The target was a staphylococcal protein from Staphylococcus massiliensis.

Target sequence: MVSEPFYNGGTRLEVIDMNFMQIYLQKLMQSWYQESIYHYQDVLDTKLKNINDYINYLKDKKDYIKEIIDSLTIELENKYIDMMEQHQIRYAENLSGQDIESMKHHLNEIEADYARLEDHLSEQNRRKLTMEQECDLLERIAVVS

Starting antibody Fv, with each chain numbered sequentially: VH: QVQLQQPGTDLVKPGASVKLSCKASGYFLTIYPMHWVKQRPGQGLEWIGNIRPKNGKINQNEKFKNKATLTVDKSSSTAYMHLSSLTSEDSAVYYCAIEDRPLLYWGQGTTLTVSS VL: DIVMTQSQKFMSTSVGDRVSVTCKASQNIDDYLAWYQQKPGQSPKALIYSASTRASGVPDRFTGSGSGTDFTLTISDVQSEDLTEYFCEQDYTKLLTFGGGTKLEIK

The structures and binding effects described here, however plausible, were computed and not measured.

The first candidate made heavy Y27E + light Y92S in the starting design, which served as the parent. Heavy Y27 had rested on target L72, E75 and M103, while light Y92 lay against target Y54 and H120, with a backbone hydrogen bond to Y54. The modeling suggested that the pair greatly loosened binding. No reliable pose emerged, but small polar side chains probably could not cover the surfaces that the rings had.

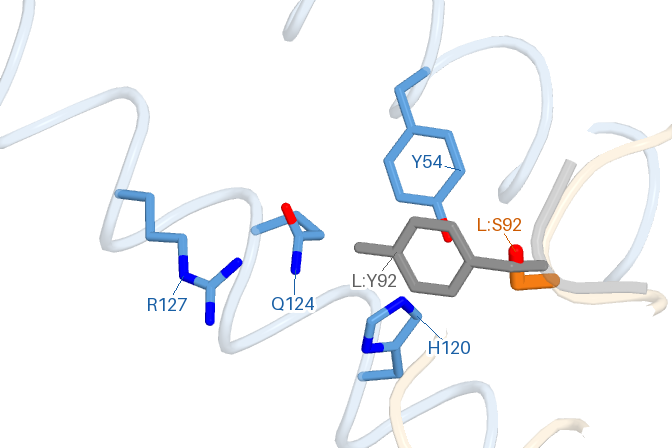
Light Y92S overlaid on the parent's pose near target Y54 and H120, with the old side chain gray, the new one orange and target residues blue. Only one of the repeated predictions is pictured each time, with dashes for its possible hydrogen bonds; the text goes by what most predictions agree on, which may be fewer bonds.

Next came heavy Y32L + heavy E99D + light D31N. Heavy Y32 had touched target I68 and hydrogen-bonded to H106, heavy E99 had hydrogen-bonded to target Y64, and light D31 had formed a salt bridge with target R116. The predicted outcome was a steep decline in binding. The antibody could not be placed with confidence. Losing a ring, some reach and a charge may each have contributed.

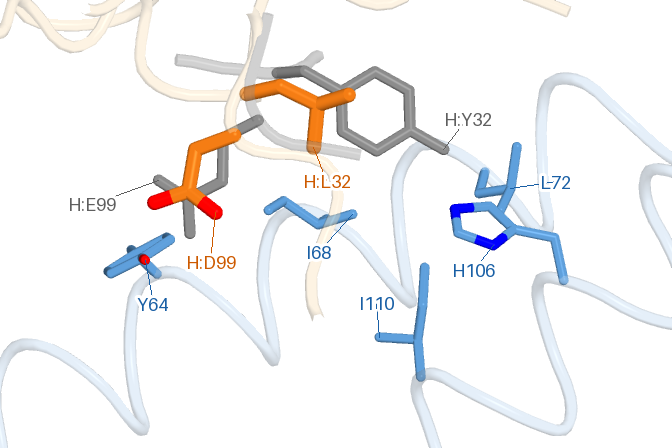
Heavy Y32L + heavy E99D overlaid on the parent's pose near target Y64, I68 and H106.

Heavy Y32Q + light Y32S + light D91N again replaced the heavy tyrosine beside target I68 and H106. Light Y32 had leaned on target R116 and H120, and light D91 had made a backbone hydrogen bond to target K61. This candidate was predicted to rank far below the parent as a binder. Its pose was uncertain, though the loss of aromatic packing on both chains was a plausible cause.

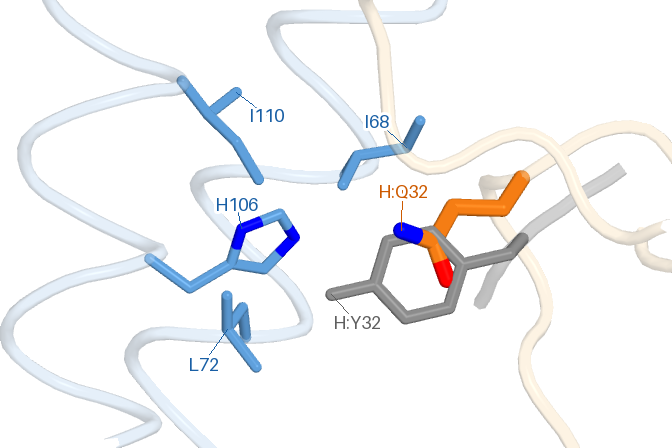
Heavy Y32Q overlaid on the parent's pose among target I68, L72, H106 and I110.

In heavy R101E + light S50Y + light Y92R, the outgoing arginine had paired with target D113 while sitting near the like charge of target K61. Light S50 had grazed target R116, and light Y92 had covered target Y54 and H120. What the mutations did, in the model, was sharply reduce binding. Without a dependable pose, the charge reversal could not be judged apart from the added bulk or the lost tyrosine.

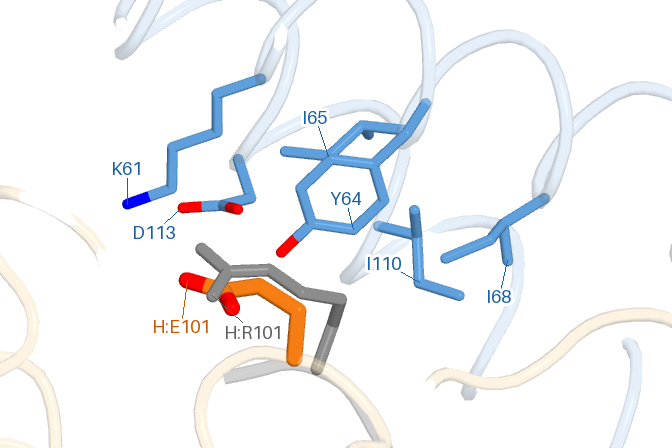
Heavy R101E overlaid on the parent's pose near target K61 and D113.

Heavy Y32N + heavy R52M + light Y92I revisited the tyrosines facing target I68 and Y54. It also removed an arginine that bridged to target D60 and lay against Y64. The calculation pointed to much looser binding and gave no trustworthy pose. Methionine could not keep a salt bridge, and light position 92 had now fared badly with small, charged and aliphatic replacements. That suggested its ring mattered, although it was never mutated alone.

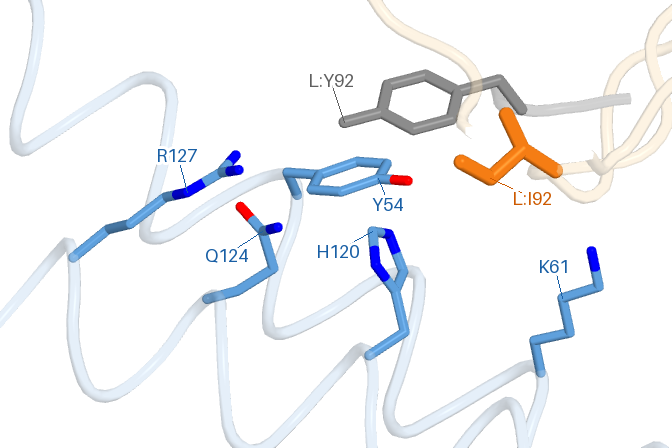
Light Y92I overlaid on the parent's pose near target Y54, K61 and H120.

The next change was heavy K57P + light S50D. Heavy K57 had also formed a salt bridge with target D60, whereas light S50 only brushed target R116. The computed result was a large drop in binding, with no well-defined complex. Proline was the likelier culprit, since it removed the charge and could have distorted the CDR-H2 backbone.

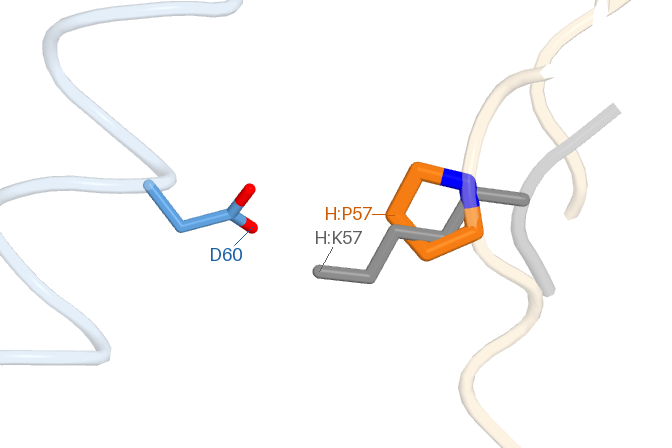
Heavy K57P overlaid on the parent's pose beside target D60.

Heavy L103I + light K94Y altered a CDR-H3 leucine with no lasting target contact and a lysine that rested on target Y57. The candidate was expected to rank below the parent. Light Y94 still packed against target Y57 and added a backbone hydrogen bond to it, while heavy I103 made no steady contact. Elsewhere, light D31 lost its salt bridge to target R116. The branched isoleucine may have nudged the loops, but the contacts did not clearly explain the decline.

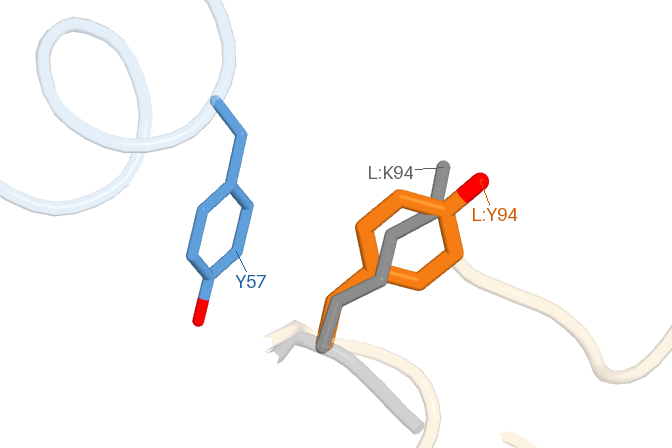
Light K94Y beside target Y57.

Heavy Y27I + heavy E99I replaced the ring lying on target L72, E75 and M103 and the carboxylate bonded to target Y64. Their modeled effect was to reduce binding. No pose was secure enough to inspect. Isoleucine, though hydrophobic, perhaps fitted poorly where longer side chains had been.

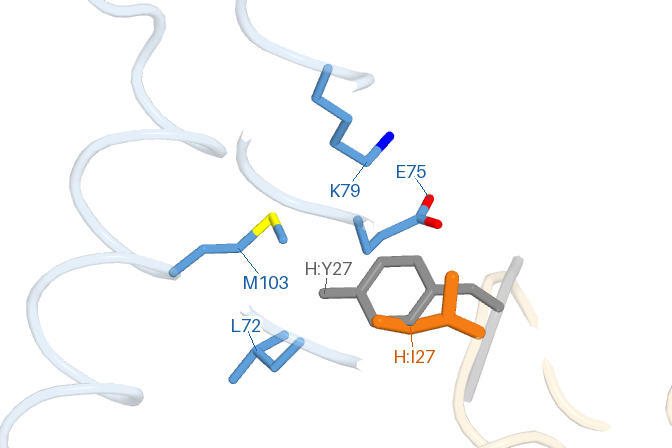
Heavy Y27I overlaid on the parent's pose near target L72, E75 and M103.

Heavy D100L + heavy R101E + light S50D rearranged several charges. Heavy D100 had hydrogen-bonded to target H106, heavy R101 had paired with target D113 near K61, and light S50 had skimmed target R116. The modeled complex suggested essentially unchanged binding, so the parent stayed.

Heavy L100 hardly reached target H106, heavy E101 settled against target I65, and light D50 gained a salt bridge to target R116. Both new carboxylates, however, lay near the negative target D113, and other hydrogen bonds came and went. Gains and losses probably canceled. Heavy R101E and light S50D were thus tolerable in this company, which shifted suspicion toward their earlier partners.

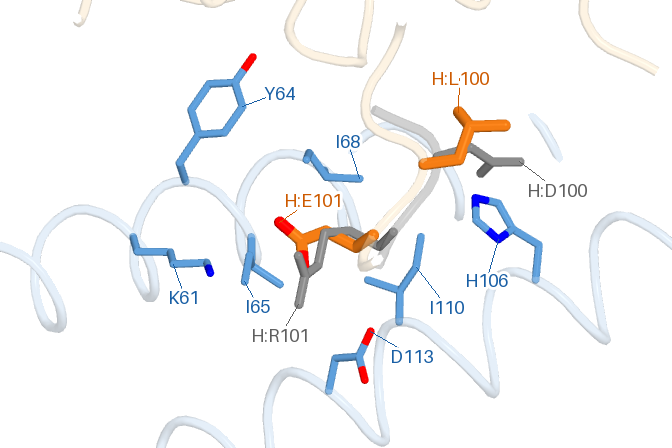
Heavy R101E + heavy D100L near target K61, I65, H106 and D113.

In heavy I31F + light Y32F, the old isoleucine had touched target I68, S71 and L72, and the old tyrosine target R116 and H120. The predicted outcome for binding was an improvement, and this candidate became the parent.

Heavy F31 kept those neighbors and added a backbone hydrogen bond to target Y64, while light F32 also reached target L117. Heavy K54 gained packing and a backbone hydrogen bond with target Y64, although heavy E99 lost its own bond there. Better nonpolar packing against the helices may have helped, but neither mutation could be credited alone.

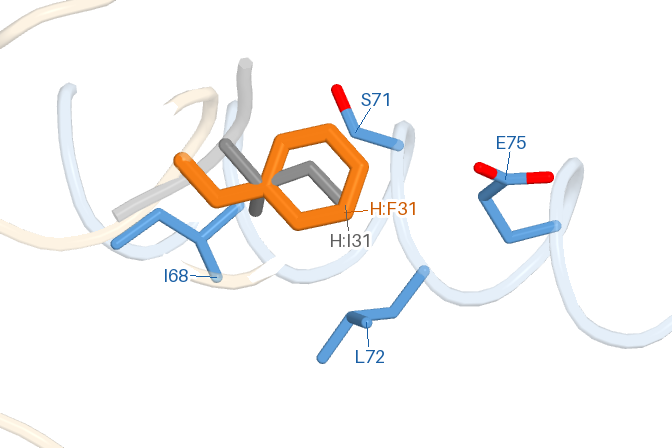
Heavy I31F beside target I68, S71, L72 and E75.

Heavy N55D + light K94E put acids at positions that had contacted target Y64 and Y57, respectively. With them, the antibody was predicted to rank alongside the new parent, which was kept. Both contacts survived, and light E94 added a backbone hydrogen bond to target Y57, but light D30 and Y92 lost their hold on target H120. Neither old residue had made a salt bridge, which may explain the tolerance for a change in charge.

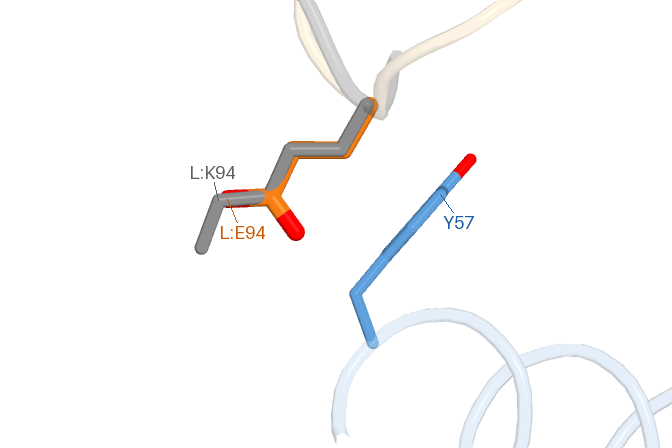
Light K94E beside target Y57.

Heavy Y27W + heavy R52Q enlarged a ring that by now only grazed target E75 and M103, and replaced the arginine on target D60 and Y64. What this did, by prediction, was cut binding severely, leaving the pose in doubt. Both candidates that neutralized heavy R52 had fared very poorly, so its charge was a reasonable suspect, though the tryptophan might also have fitted badly.

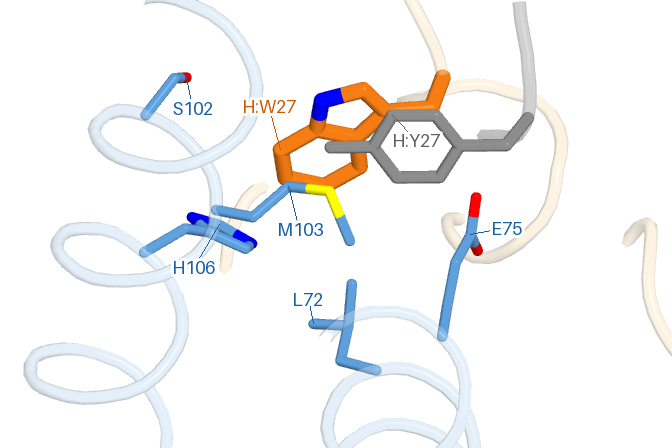
Heavy Y27W near target L72, E75, M103 and H106.

Heavy F31S + light D31W removed the ring on target I68, S71 and L72 and the acid paired with target R116. The modeled complex indicated about the same binding, and the mutations were not carried forward.

The pose shifted, however. Heavy S31 hydrogen-bonded to target E67, light W31 lay on target R116 and H120, and heavy L29 moved onto target S71 and L72. Heavy R52 lost its salt bridge to target D60 as heavy K54 gained one to target E67. The rearrangement apparently compensated, so the tie did not mean that the old contacts had been idle.

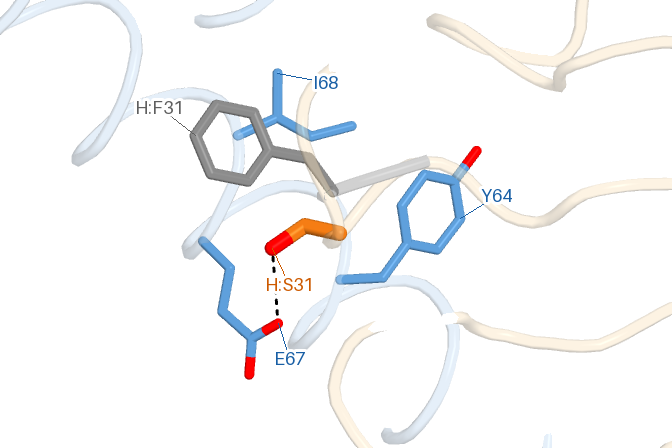
Heavy F31S near target Y64, E67 and I68, with the parent overlaid on the candidate's pose.

Heavy Y32W + heavy N55D + heavy P102N touched every heavy CDR. In the parent, heavy Y32 sat on target I68 and L72, heavy N55 met target Y64, and heavy P102 scarcely reached target D113 and R116. The computed outcome was better binding, and all three mutations were kept.

Heavy W32 spanned target I68, L72, H106 and I110, heavy D55 stayed on target Y64, and heavy N102 hydrogen-bonded to target K61. Heavy R101 moved away from that lysine's like charge and traded its salt bridge with target D113 for one with E109. The larger ring plausibly filled space that leucine, glutamine and asparagine could not, and CDR-H3 may have found better polar partners. Heavy N55D had earlier appeared in a tie, but no mutation's share was isolated.

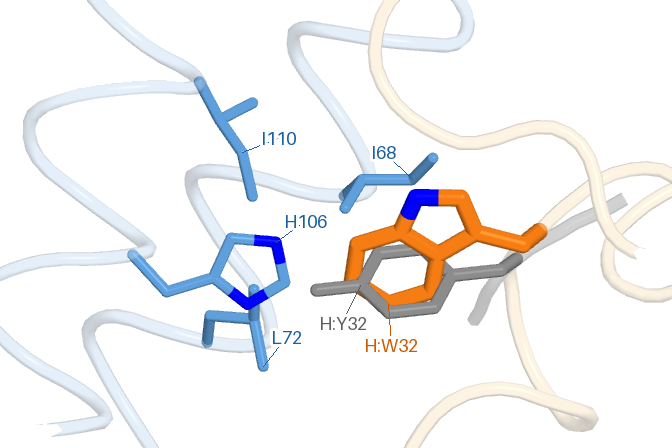
Heavy Y32W among target I68, L72, H106 and I110.

That candidate was the best overall, carrying heavy I31F + heavy Y32W + heavy N55D + heavy P102N + light Y32F. It was predicted to bind far better than the starting design, with moderate confidence in the modeled interface.

Final sequence: VH: QVQLQQPGTDLVKPGASVKLSCKASGYFLTFWPMHWVKQRPGQGLEWIGNIRPKDGKINQNEKFKNKATLTVDKSSSTAYMHLSSLTSEDSAVYYCAIEDRNLLYWGQGTTLTVSS VL: DIVMTQSQKFMSTSVGDRVSVTCKASQNIDDFLAWYQQKPGQSPKALIYSASTRASGVPDRFTGSGSGTDFTLTISDVQSEDLTEYFCEQDYTKLLTFGGGTKLEIK

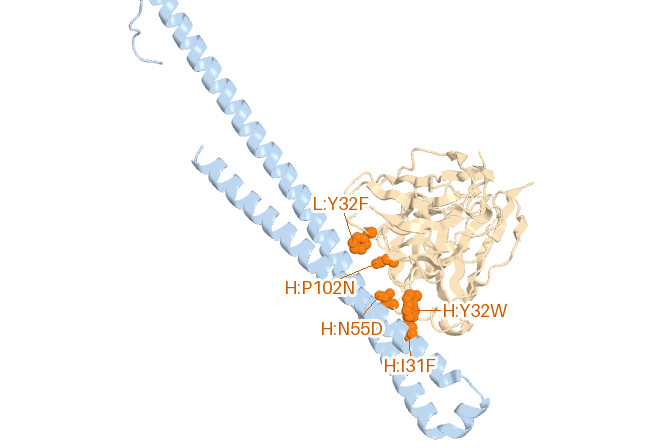
The whole final complex, with the target pale blue, the antibody pale orange and side chains that differ from the start as orange spheres.

The predictions favored aromatic side chains laid against this target's helices. On the heavy chain, that meant F31 and W32 over the target patch around I68, with heavy Y27 on target L72, M103 and H106. On the light chain, it meant F32 on target H120 and light Y92 on target Y54. Around these rings they favored complementary polar groups: positive heavy R52 and K57 at target D60, heavy R101 at target E109, and a hydrogen-bonding heavy N102 at target K61.

They generally disfavored small or nonaromatic replacements at heavy 27, heavy 32, light 32 and light 92, a neutral residue at heavy 52, and proline at heavy 57. Heavy 55 and light 94 tolerated acids, while heavy 31, 100 and 101 accepted very different side chains when other contacts appeared to compensate. Because every candidate combined mutations, each of these single-position preferences remained an inference.